User: The target is the cytotoxic translational repressor of an Achromobacter toxin-antitoxin system, and the binder is a nanobody.

Target: MYVINWAKKAVRQLLKLPVSDQRRILGEVAKLEAFPAMHNIKALSQHQYGFRLRIGAYRVLFDVATAVRIIDVQEVKRRDDNTY

Starting nanobody: QVQLVESGGGLVQAGGSLRLSCAASGFTSSIAVVWWYRQAPGKEREWVAAIFLSGGVTWYADSVKGRFTISRDNAKNTVYLQMNSLKPEDTAVYYCNVLARVGPYDFPDYWGQGTQVTVSA

Backbone model:
């Protein structure tokens, strides 16, 4: 099981969202504890972050530290912000 | 049994200070986010301040930034809102809202009963 770590940037992005979206994103990100057994994950090539989790109109960008079993949640963005 | 109790409201003159508390009990798992909202008569609820308890990252509405400070007591399940330089437009019922993990992937929100803050000119 992976431990989920939230970067400060990602938390600031989360806190700007409506509470219902915060709740949905928190729940979906918690499922990354079972990484990589997920359907809505995509590995990213040629990107500063390793992976993307899609949640409705949002995406969560994260990195995986396999040796220590840590997932670093790096950003929470809307899909229409011209990134993956 | 989950309980949220707001306290610290009252009547204060403009320019004064109050400290609100949101005490949480009965949670069997971790609290993720605490919000303060307020609602004045005839107005919609508005967000005031928030804290993400892991790491202590905070957010403030522009209308209160620099005057209000949200903080936590690490030894208690208690979050505070320090309100300084109060203005009549800060008059409202203040609520705390808690997002807590109650199942592996379940983060429901909980609301307190509210505490009245009245700022006289």
């Amino acid at each position: 099981m992976y431990v989920i770590n939230w970067a400060k940037k990602a938390v600031r992005q989360l806190l700007k969202l409506p509470v219902s979206d915060q709740r949905r994103i928190l729940g979906e990100v918690a499922k990354l504890e079972a990484f990589p057994a997920m359907h809505n994950i995509k590995a990213l090539s040629q990107h500063q972050y390793g992976f993307r989790l899609r949640i409705g109109a949002y995406r969560v960008l994260f990195d995986v530290a396999t040796a220590v079993r840590i997932i670093d949640v790096q950003e929470v963005k809307r899909r229409d912000d011209n990134t993956y | 049994q989950v309980q949220l109790v707001e306290s610290g409201g009252g009547l204060v003159q403009a320019g004064g200070s109050l400290r609100l508390s949101c005490a949480a009990s009965g949670f069997t798992s971790s609290i993720a986010v605490v919000w303060w909202y307020r609602q004045a008569p005839g107005k919609e609820r508005e967000w005031v301040a928030a804290i993400f308890l892991s790491g202590g990252v905070t957010w403030y509405a522009d209308s209160v930034k620099g005057r209000f400070t949200i903080s936590r007591d690490n030894a208690k399940n208690t979050v505070y809102l320090q309100m300084n330089s109060l203005k009549p437009e800060d008059t409202a019922v203040y609520y705390c809202n808690v997002l807590a993990r109650v199942g592996p992937y379940d983060f429901p929100d909980y609301w307190g009963q509210g505490t009245q803050v009245t700022v006289s000119a």

Where do they meet?

Advisor: On a mostly helical target surface, where hydrophobic Val11, Leu14, Leu15, Val19 and Leu26 lie among polar residues such as Gln22, Arg23 and Glu33. All structures and binding outcomes here are computed, not measured. Numbering is sequential along each chain, not an antibody scheme. Each candidate is built from and compared with the template, the best design so far.

User: Is R101V/Y105W likely to harm binding?

Advisor: Yes, it is predicted to. In the binder's CDR3, Arg101 forms a salt bridge with target Glu33, and Tyr105 rests against target Ala30 and Lys31. Valine cannot keep that bridge, but the candidate has no reliable pose, and either replacement could be responsible.

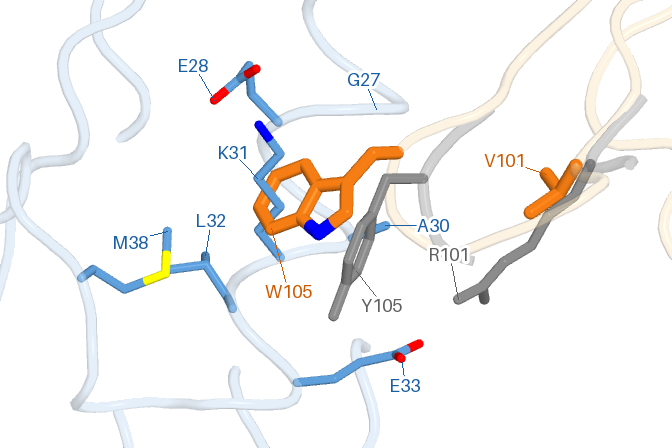
R101V/Y105W overlaid on the template pose, with old side chains gray, new ones orange and target residues, including Ala30, Lys31 and Glu33, blue. Here and below, any dashes link polar atoms that lie close in one sampled model; only those that persist from model to model count as bonds in the text.

User: Your verdict on V57M: help, hindrance or neither?

Advisor: A large predicted hindrance. Val57 in CDR2 sits against target Lys8 and Val11. Methionine may be too long there, though no dependable pose confirms this.

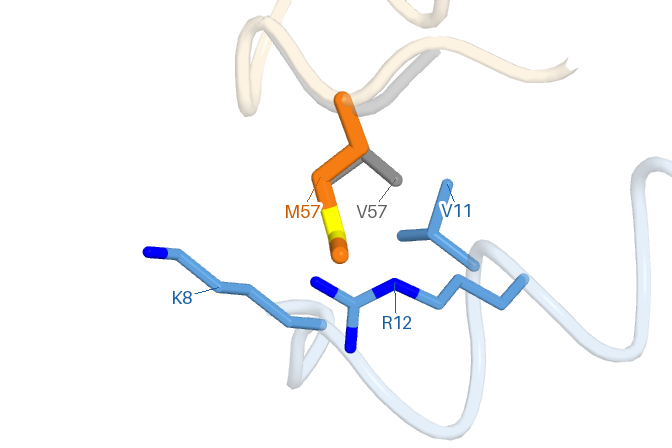
V57M on the template pose, near target Lys8 and Val11.

User: Would V57G be stronger or weaker?

Advisor: Much weaker, by prediction, and its placement is uncertain. Glycine removes the side chain touching target Lys8 and Val11, so both results suggest that valine's compact bulk suits this spot.

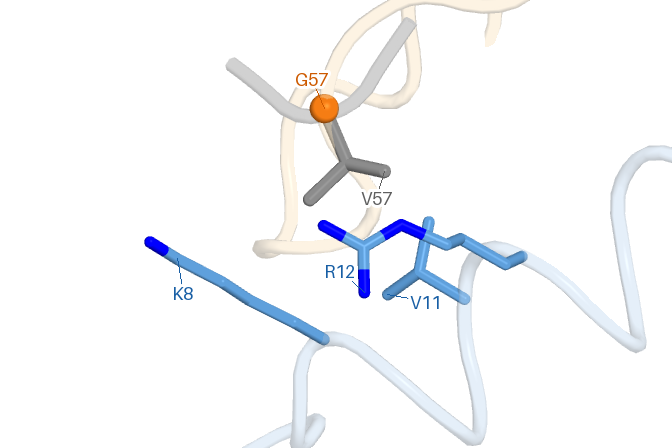
V57G on the template pose, near target Lys8 and Val11.

User: Is Y105V/D109Y likely to be harmful?

Advisor: Yes, severely in the model, leaving no trustworthy pose. In CDR3, it shrinks the side chain covering target Ala30 and Lys31 and removes the charge paired with target Arg23. Either loss could matter.

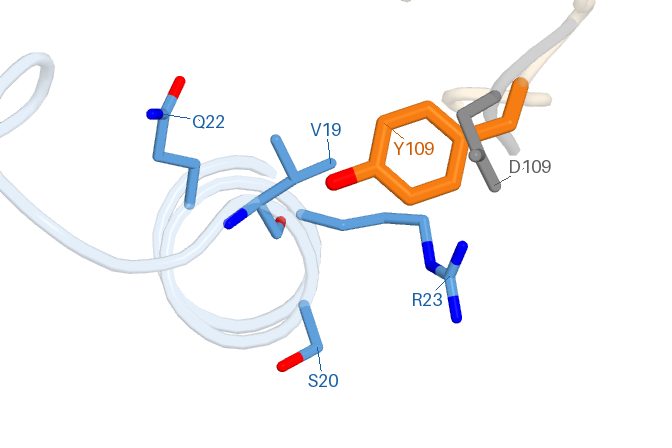
D109Y on the template pose, near target Arg23.

User: Does F52V/D109E help or hinder?

Advisor: It is predicted to hinder greatly, and cannot be placed reliably. Valine probably cannot span target Trp6, Val11 and Leu14 as CDR2's Phe52 does. Glutamate keeps the charge facing target Arg23 but adds length, so it may contribute too.

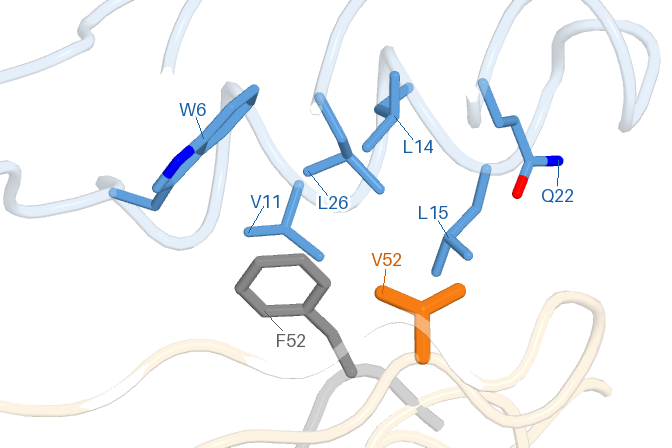
F52V beside target Trp6, Val11 and Leu14.

User: Would V33L/N97R be stronger or weaker?

Advisor: Stronger, the prediction suggests, and it becomes the template. Leu33 in CDR1 keeps contact with target Leu15, while the longer Arg97 in CDR3 lies against target Val19, which asparagine only grazed. The binder's Phe107 backbone gains a hydrogen bond to target Arg23, although binder Trp35 loses its bond to target Gln22. Neither replacement can be credited alone.

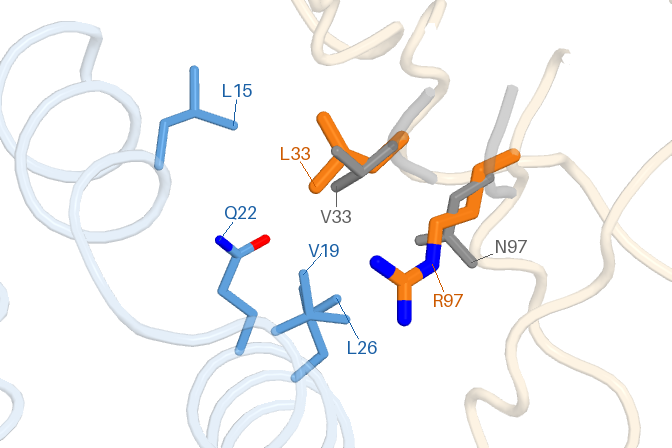
V33L/N97R beside target Leu15 and Val19.

User: Is L99D/Y105E likely to hurt?

Advisor: Yes, the predicted harm is large, with no settled pose. Binder Leu99 contacts target Arg23, and binder Tyr105 contacts target Ala30 and Lys31. Despite those positive neighbours, acids may substitute poorly for broad packing surfaces.

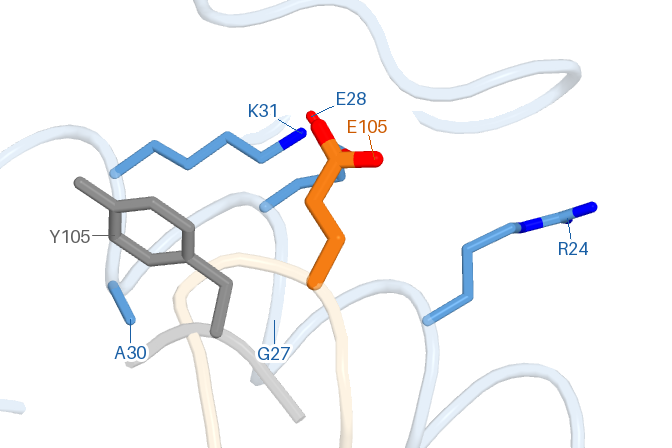
Y105E on the template pose, near target Ala30 and Lys31.

User: What is the verdict on R101K/P108E?

Advisor: A major hindrance, as modelled. Binder Lys101 stays positive but loses the bridge to target Glu33, perhaps lacking arginine's reach. Binder Glu108, like the proline before it, only brushes target Arg23, and the backbone hydrogen bond to that residue disappears.

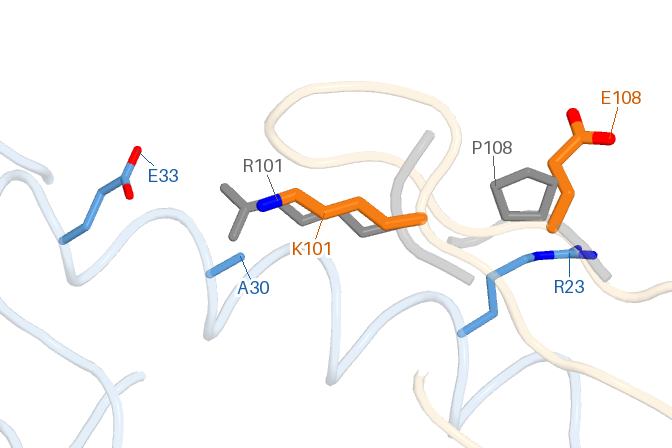
R101K/P108E beside target Arg23 and Glu33.

User: Would L99E bind more strongly or more weakly?

Advisor: Far more weakly, by prediction, with no credible pose. This isolates an acid at binder position 99, suggesting that leucine's nonpolar contact serves better than an opposite charge beside target Arg23.

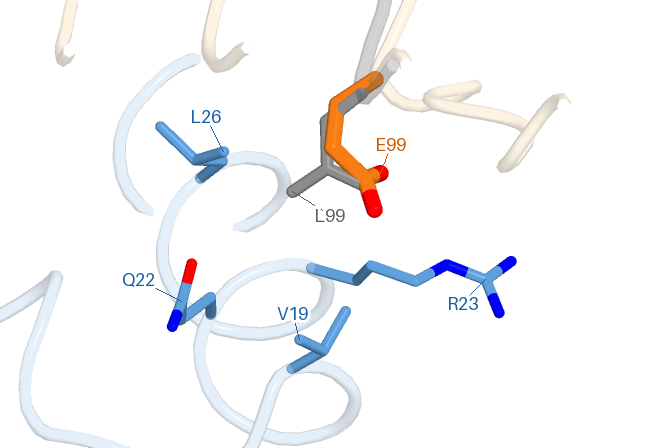
L99E on the template pose, near target Arg23 and Leu26.

User: Is L33M/P108A likely to do harm?

Advisor: Yes, a great deal is predicted. Binder Met33 still meets target Leu15, and binder Ala108 skims target Arg23. That arginine loses its hydrogen bond to the binder's backbone and now lies near the binder's positive Arg97. Removing proline may loosen CDR3, but its effect is not isolated.

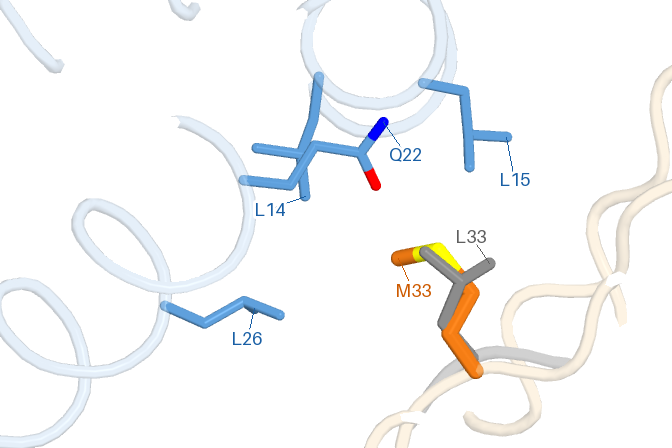
L33M beside target Leu15 and Leu26.

User: Is V57Q/F107D a help or a hindrance?

Advisor: A severe computed hindrance, with placement unresolved. The binder's Phe107 covers target Leu26, Gly27 and Ala30, a nonpolar patch presumably ill suited to aspartate. Glutamine also brings a polar group toward target Val11.

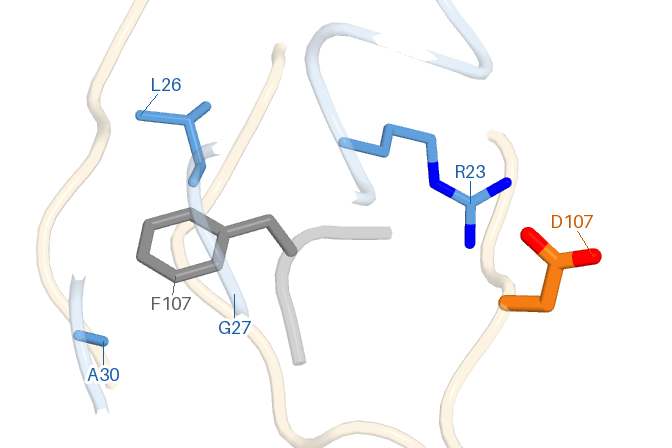
F107D on the template pose, near target Leu26, Gly27 and Ala30.

User: Would W35Y make a stronger or weaker candidate?

Advisor: Stronger, as predicted, so it joins the template. Tyr35 in CDR1 keeps tryptophan's contacts with target Val19 and Gln22 and restores a hydrogen bond to the latter, a plausible source of the gain. Binder Phe52 also picks up target Leu14, while binder Leu33 slips away from target Leu15.

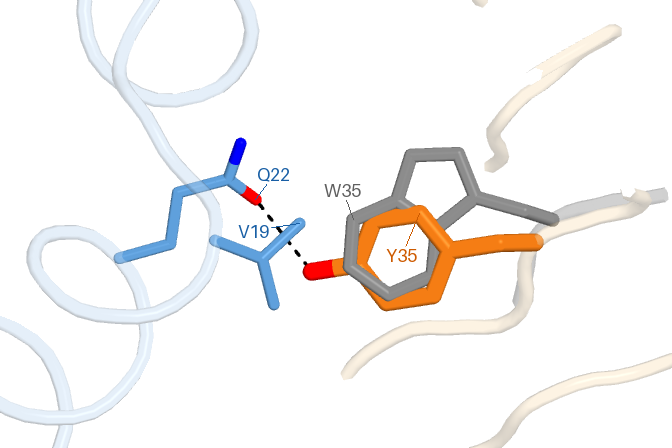
W35Y beside target Val19 and Gln22.

User: Is F52W/F107L likely to be harmful?

Advisor: Yes, heavily in the prediction, which yields no convincing pose. Tryptophan may crowd target Trp6, Val11, Leu14 and Leu26, while leucine lacks a flat ring to lay over target Gly27 and Ala30. Staying hydrophobic is apparently not enough.

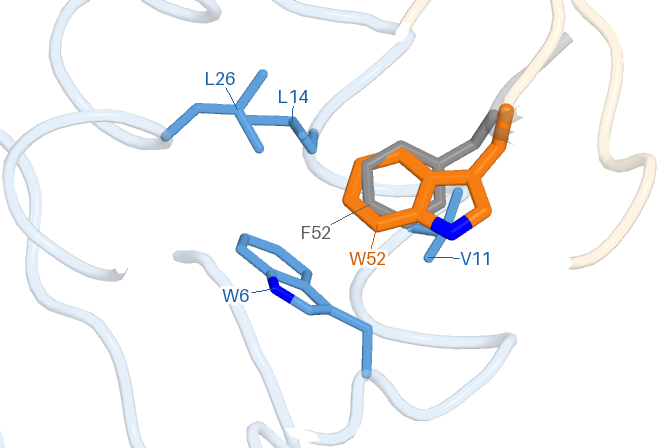
F52W beside target Trp6, Val11, Leu14 and Leu26.

User: And L33I: help, hindrance or neither?

Advisor: A predicted help, and the template takes it. Leucine only skims target Leu15 and Leu26, whereas isoleucine settles against both, perhaps because it branches nearer the backbone. Binder Leu99 also gains contacts with target Val19, Gln22 and Leu26.

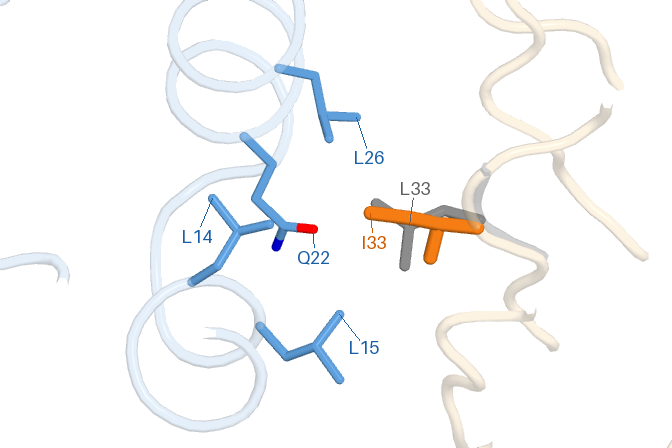
L33I beside target Leu15 and Leu26.

User: Would G55I/W59N be stronger or weaker?

Advisor: Stronger in the model, and both CDR2 replacements carry forward. Where glycine made no steady contact, Ile55 reaches target Lys8 and Val11. Binder Asn59 gives up tryptophan's contact with target Lys16 but still touches target Leu15 and adds a hydrogen bond to its backbone. Together these gains seem to outweigh a lost salt bridge between binder Asp106 and target Arg23.

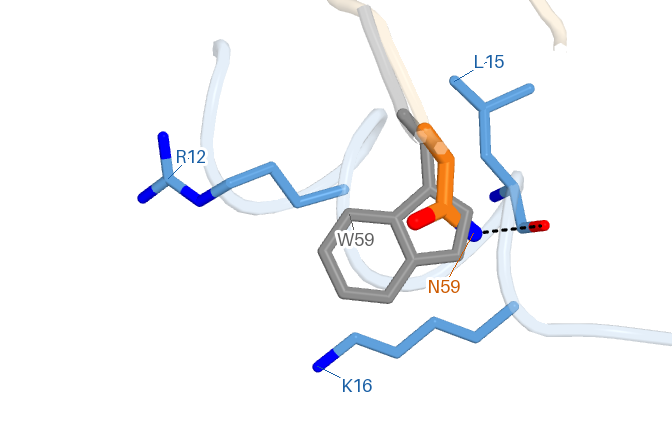
W59N beside target Leu15 and Lys16.

User: Is Y35N/F107W likely to damage binding?

Advisor: Yes, large damage is expected. The short binder Asn35 hardly reaches target Val19 and Gln22, and the hydrogen bond goes. Binder Trp107 keeps phenylalanine's contacts and adds target Arg23, but binder Tyr105 loses target Ala30.

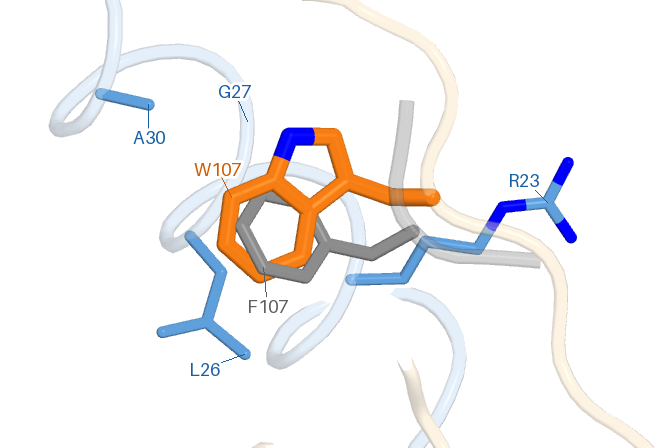
F107W beside target Arg23, Leu26, Gly27 and Ala30.

User: Your verdict on Y35F/R97P?

Advisor: A large predicted hindrance. Binder Phe35 keeps the ring contacts but has no hydroxyl to bond with target Gln22. Binder Pro97 removes a positive charge near target Arg23, yet loses target Val19 and may strain the backbone. The two effects cannot be separated.

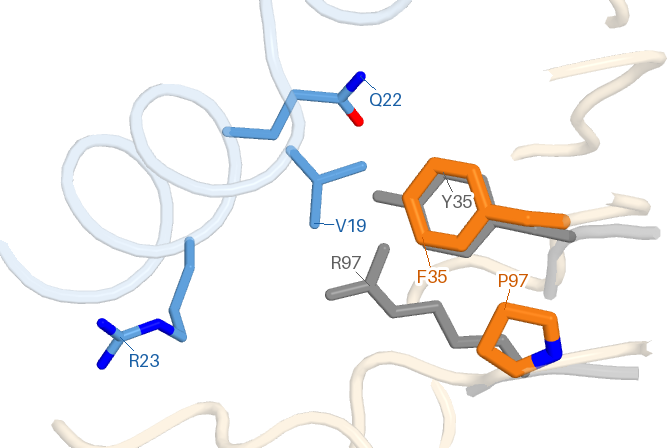
Y35F/R97P beside target Val19, Gln22 and Arg23.

User: Which design is best overall?

Advisor: The template carrying V33I/W35Y/G55I/W59N/N97R, which has a confidently modelled interface and is predicted to bind far better than the start.

Its sequence: QVQLVESGGGLVQAGGSLRLSCAASGFTSSIAIVYWYRQAPGKEREWVAAIFLSIGVTNYADSVKGRFTISRDNAKNTVYLQMNSLKPEDTAVYYCRVLARVGPYDFPDYWGQGTQVTVSA

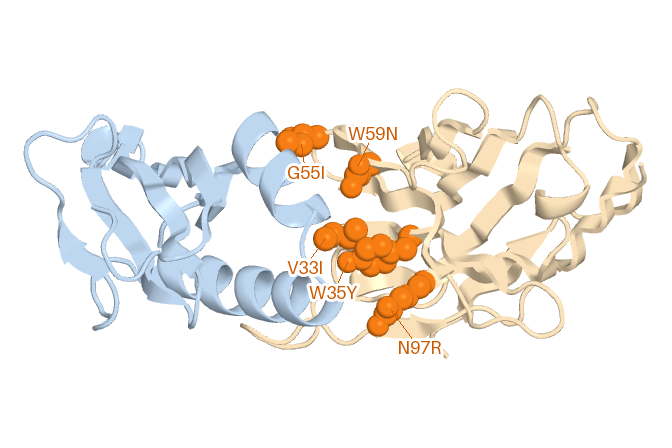
The final complex, with the target pale blue, the binder pale orange and side chains changed from the start as orange spheres.

User: What does this target want from a binder?

Advisor: The predictions favor closely fitted nonpolar side chains along its helices. On the binder, that means branched Ile33 against target Leu15 and Leu26, Ile55 and Val57 against target Lys8 and Val11, and Leu99 against target Arg23 and Leu26. The binder's aromatic Phe52 covers the patch around target Trp6, and its Tyr105 and Phe107 cover the one around target Ala30.

They also favor well-placed polar groups: binder Tyr35 bonds to target Gln22, binder Asn59 to the target's Leu15 backbone, and binder Arg101 and Asp109 to target Glu33 and Arg23, respectively. The binder's long Arg97 reaches target Val19 despite a like charge nearby.

The clearest things to avoid are glycine or methionine at binder position 57 and glutamate at 99. The predictions also discourage altering those three aromatic residues or the two salt bridges, or removing the hydroxyl at 35, though that evidence comes only from paired replacements.